A histidine set in a loop between an arginine and a valine is the most distinctive residue of this site on multiple epidermal growth factor-like domains protein 11 from Saccostrea. The binder was a 63-residue minibinder, mutated in steps, each judged against the best design so far, the incumbent. Plausible as they may look, all structures and binding effects here were computed, not measured.

Target sequence: MHEHGMMTICFIVIAVDFSHEYENLAFEKSTWQSTIYDPTVGSEKAVDGFKSDFSYSGKQCSISKDNKKTATWWVDLGRILSINNIVIYYRTDGNTWNASNYYTGRFLGFFIYVSNTTDRHVGHICFHDTYYTRSTIPPIVNISCPIHGRYVIYYNERLPDIHYPSEYSADAYIELCEVEVYGCSMPRRYGPDCSLPCPLNCKEYCHMQTGICFECKPGKKGAFCEQDCDGRTYGLGCRLLCGNCFNSKQCHHVNGSCFDGCDAGYKGPLCKTEKLFLAHYNY

Starting binder: MTREEARQIVIDEIAQVMRAYVRTNRAVSEADDYDGPDTKEARRILLQYLRQISRLAKLLAKL

## Step 1: Q48→R

Q48, in the binder's second helix, had no assignable contacts, because the starting design could not be placed reliably on the target. The predicted outcome of Q48→R for engagement of the target was a loss. The variant's placement was just as uncertain, so no contact explained the result.

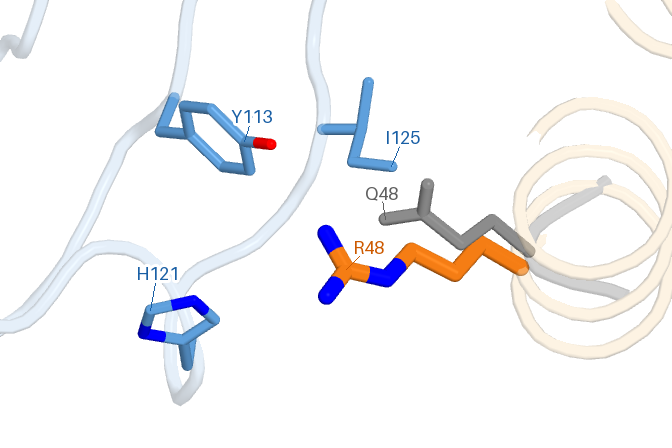
Q48→R near target Y113, H121 and I125, with the old binder laid onto the new pose, the old side chain gray, the new one orange and target residues blue. Dashes in these pictures mark polar contacts in a single prediction; the discussion ignores those that don't recur across predictions.

## Step 2: R44→V/Y49→L

R44→V/Y49→L put smaller aliphatic side chains at two second-helix positions, neither with known contacts. As I read the predictions, the pair was a loss for binding. No dependable pose emerged, and neither mutation could be blamed separately.

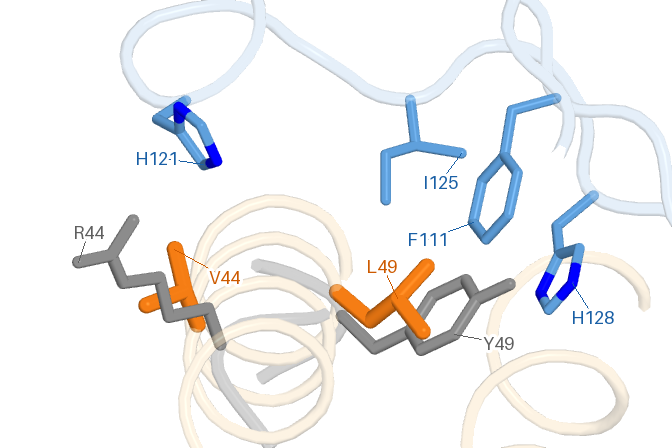
R44→V/Y49→L near target F111, H121, I125 and H128.

## Step 3: Q48→I

Q48→I replaced the still unplaced glutamine with a branched hydrocarbon. Modeling suggested that the binder gained affinity for the target. It now had a credible pose, with I48 against target H121 and I125. A ring face and an aliphatic side chain probably suited isoleucine better than polar glutamine or charged arginine. This variant became the incumbent.

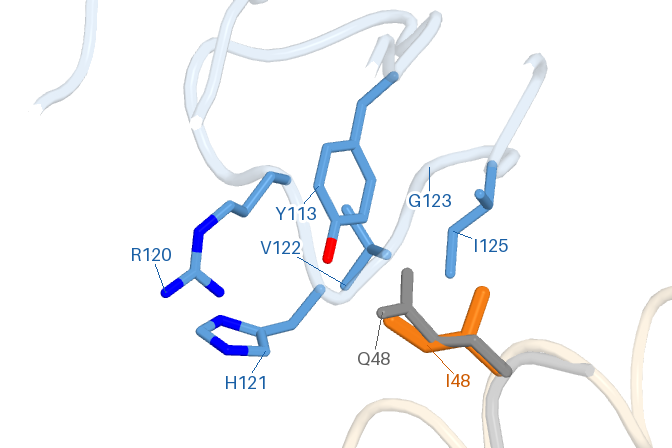
Q48→I among target Y113, R120, H121, V122, G123 and I125.

## Step 4: A6→R

A6, in the binder's first helix, rested against target T210. Relative to the incumbent, A6→R was predicted to be strongly detrimental to binding. The pose became uncertain, perhaps because a long, charged side chain could not fit where a methyl group had sat.

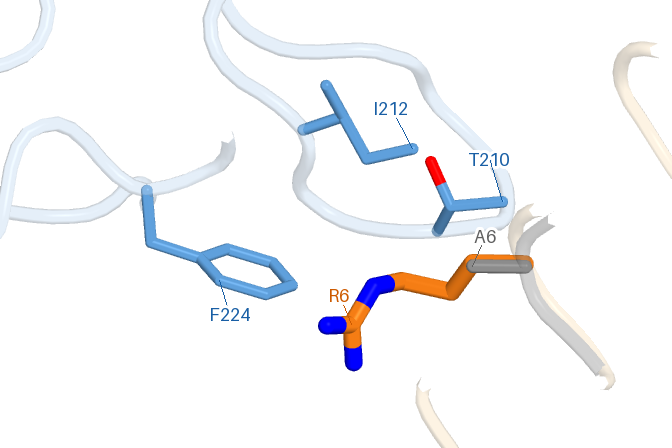
A6→R near target T210, I212 and F224, with the variant laid onto the earlier pose.

## Step 5: E13→P

Binder E13, also in the first helix, lay against target H207 and hydrogen-bonded to it. E13→P was worth a look because it severely impaired modeled binding. No reliable placement remained. Proline could not supply that side-chain bond and, lacking a backbone amide hydrogen, may also have disrupted the helix.

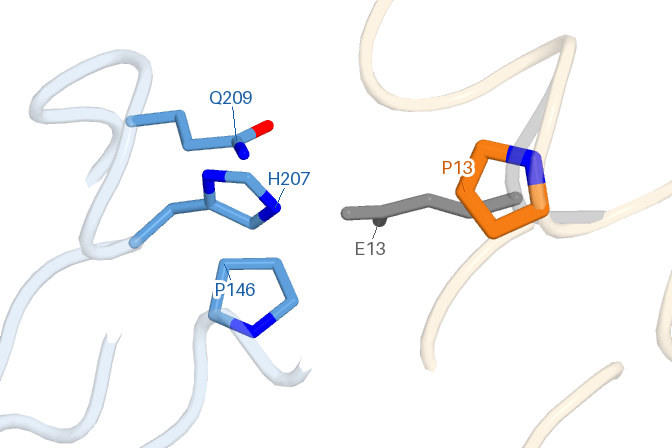
E13→P near target P146, H207 and Q209, with the variant laid onto the earlier pose.

## Step 6: A27→E

A27, in the binder's first helix, only grazed target I162. Against the target, the A27→E variant was predicted to perform on par with the incumbent, which was kept. E27 brushed target T130, suggesting a peripheral position with room for a charge. Elsewhere, binder E41 came near the like-charged target E157, and binder E13 stopped packing against H207.

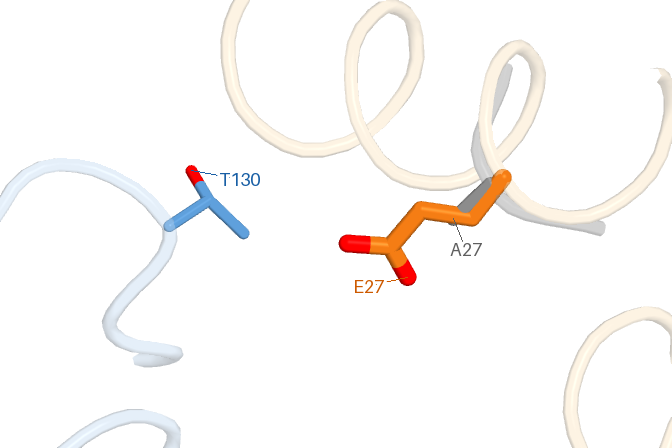
A27→E beside target T130.

## Step 7: E13→V

E13→V put a short nonpolar side chain in place of the binder's hydrogen-bond partner for target H207. The computed outcome for engagement was a large loss, with no trustworthy pose. Like proline, valine removed the bonding group and is a poor helix former, so either could have been the cause.

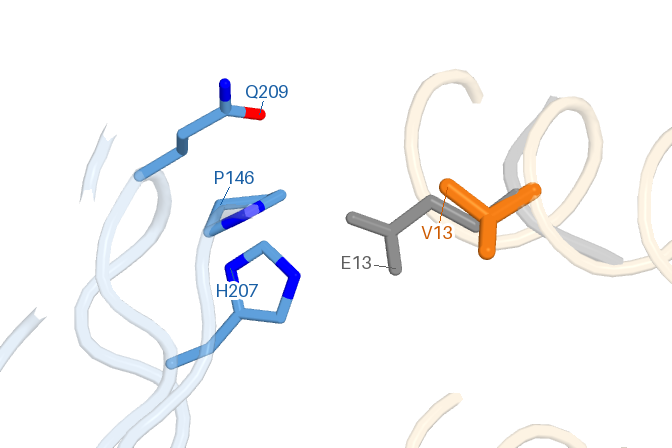
E13→V near target P146, H207 and Q209, with the variant laid onto the earlier pose.

## Step 8: R55→Y

R55, in the binder's second helix, made only glancing contact with target H124. The way I saw the prediction, R55→Y was a loss for binding. Y55 did lie against target F214, so a new aromatic contact was not enough. Binder E13 stopped packing against H207, but that had happened without penalty in step 6, and the contacts left the loss unexplained.

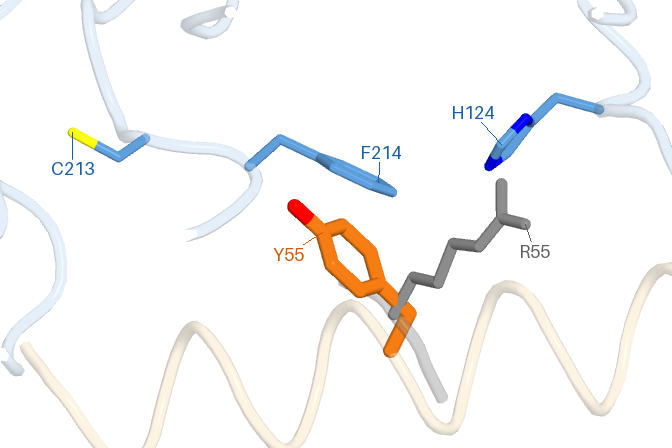
R55→Y near target H124, C213 and F214.

## Step 9: D38→Q/I45→F

Both positions were in the binder's second helix. D38 formed a salt bridge with target K69 and lay against L159, P160 and the like-charged D161, while I45 rested on target F111. Modeling suggested that, upon D38→Q/I45→F, the binder lost much of its affinity. Its pose was no longer dependable. Losing the salt bridge or crowding F111 could have contributed, but the effects were not separable.

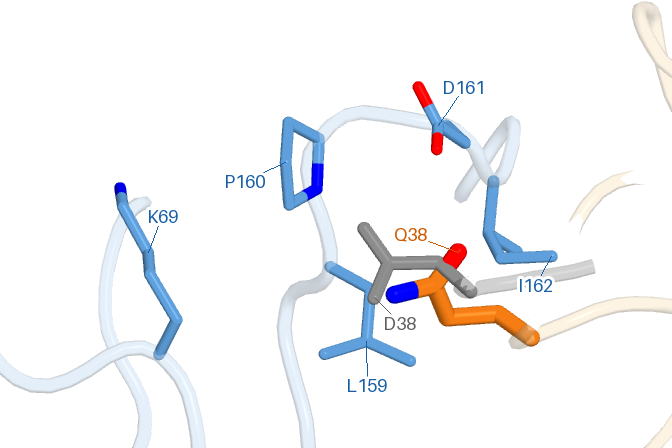
D38→Q near target K69, L159, P160, D161 and I162.

## Step 10: D33→E

D33, in the loop between the binder's helices, sat near the like-charged target D161. D33→E was expected to be highly detrimental to binding, and the variant could not be placed with confidence. The longer side chain may have pushed its charge nearer D161 or unsettled the loop.

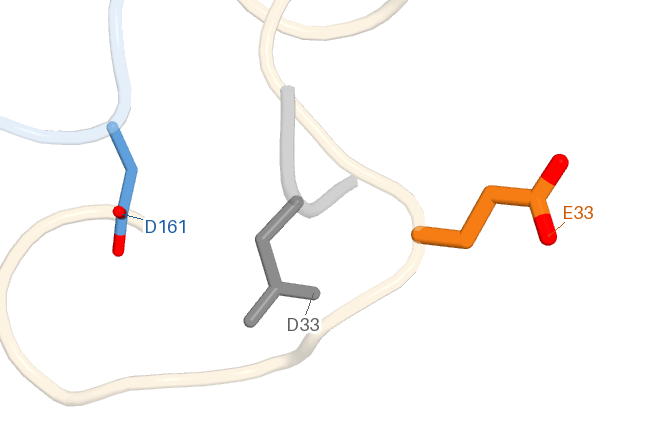
D33→E beside target D161.

## Step 11: L63→M

L63, the binder's last residue, nestled against target I212 and A223. L63→M deserved a look because it sharply impaired predicted binding. The pose became unreliable. Leucine's branched shape may have fitted better than flexible methionine, though the contacts hardly accounted for so large an effect.

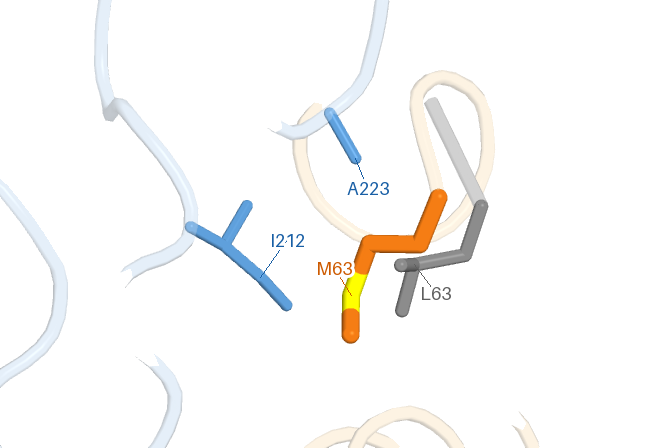
L63→M near target I212 and A223, with the variant laid onto the earlier pose.

## Step 12: E13→W/E41→Q

Binder E13 hydrogen-bonded to target H207, while E41, in the second helix, formed a salt bridge with target R120 and a hydrogen bond with H121. In the model, the E13→W/E41→Q variant performed far worse than the incumbent and had no settled pose. The earlier losses at position 13 made tryptophan a plausible cause, so the cost of neutralizing E41 stayed unknown.

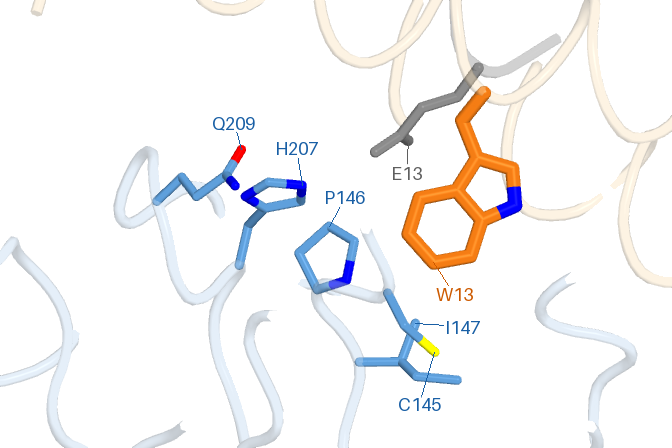
E13→W near target C145, P146, I147, H207 and Q209.

## Step 13: R55→K

R55→K kept the positive charge on the binder residue that skimmed target H124. The predicted outcome for engagement was a large loss, and the placement became doubtful. Charge alone evidently did not preserve the pose, but such a faint contact offered no further explanation.

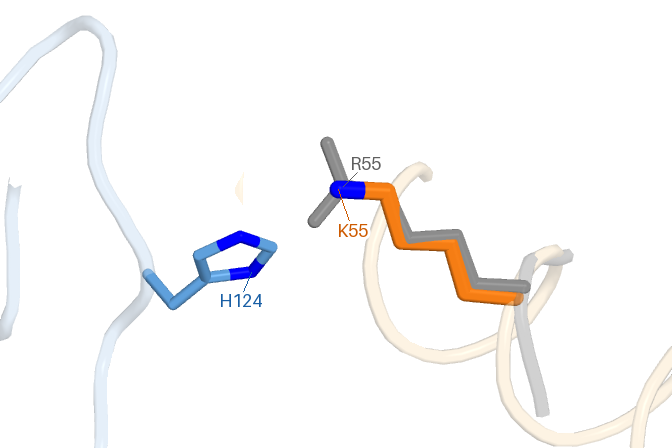
R55→K beside target H124.

## Step 14: D38→S

D38→S shortened and neutralized the binder residue that paired with target K69 but also sat close to D161. By my reading of the model, it was a gain for binding. S38 still lay against target L159 and P160 and now hydrogen-bonded to the P160 backbone, while binder E13 no longer packed against H207. Relief of repulsion and the new bond probably outweighed the lost salt bridge. Glutamine had also removed the charge, but it was longer and had come with I45→F. The serine variant became the incumbent.

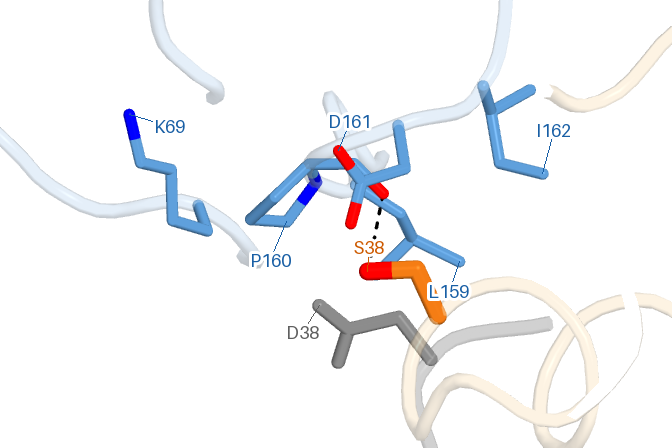
D38→S among target K69, L159, P160, D161 and I162.

## Step 15: A20→G/R55→V

A20, in the binder's first helix, had no consistent target contact, and R55 by now lay against target F214. Modeling suggested that, upon A20→G/R55→V, the binder gained a great deal of affinity, and both mutations were kept. G20 likewise had no lasting contact, while V55 stayed against F214. A compact hydrocarbon may have suited that ring better than arginine, lysine or bulky tyrosine, but neither mutation was tested alone.

Contacts also shifted farther away. Binder P37 settled against target D161, and S38 hydrogen-bonded to D161 through both backbone and side chain. Binder D33 left the vicinity of that acid, D32 lost its hydrogen bond to target H163, and E41 came off target L159.

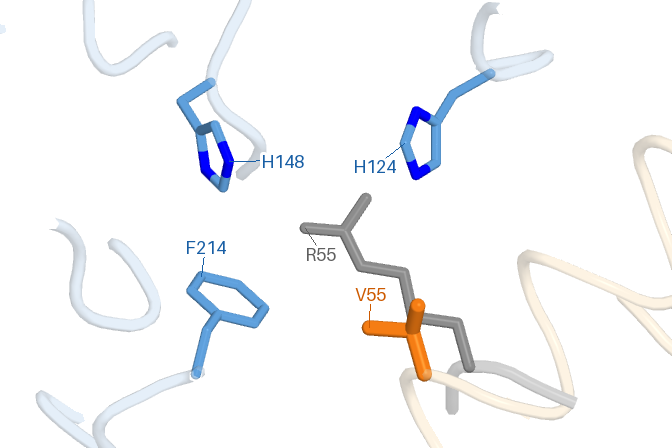
R55→V near target H124, H148 and F214.

## What the target wants

The best design overall carried A20→G/D38→S/Q48→I/R55→V. It had a confidently modeled interface and was predicted to bind far better than the start.

Final binder: MTREEARQIVIDEIAQVMRGYVRTNRAVSEADDYDGPSTKEARRILLIYLRQISVLAKLLAKL

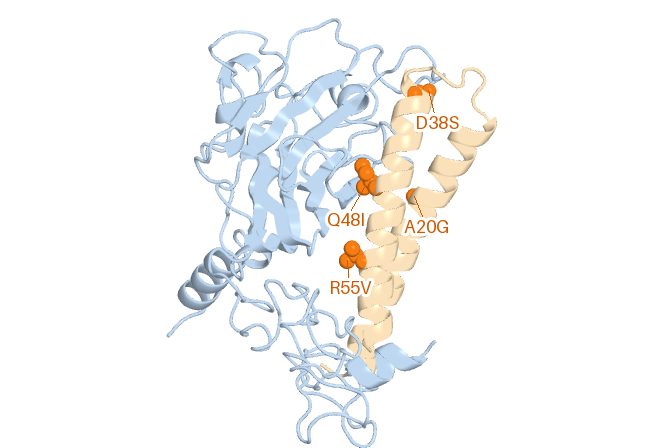
The whole final complex, with the target pale blue, the binder pale orange and side chains that differ from the start as orange spheres.

The predictions favored a mostly nonpolar face along the binder's second helix and tail. Isoleucine at 48 met target Y113, H121, H124 and I125, flanked by binder I45 on F111 and I125 and Y49 on I125. Farther along, binder V55 and L59 covered target F214, and L63 met I212 and A223.

Among polar contacts, they favored a small, neutral hydrogen-bonding residue at binder position 38, facing the target's L159–I162 loop, and glutamate at 13, facing H207. The final model also paired binder E41 with target R120 and binder R3 with target E226, and bonded binder R51, Q52 and K62 to the target backbone, though none of these was tested alone. Binder position 6 seemed best kept small against T210, while 27 tolerated a charge.

The predictions disfavored arginine at binder position 6 or 48, proline or valine at 13, tyrosine or lysine at 55, and even the conservative D33→E and L63→M.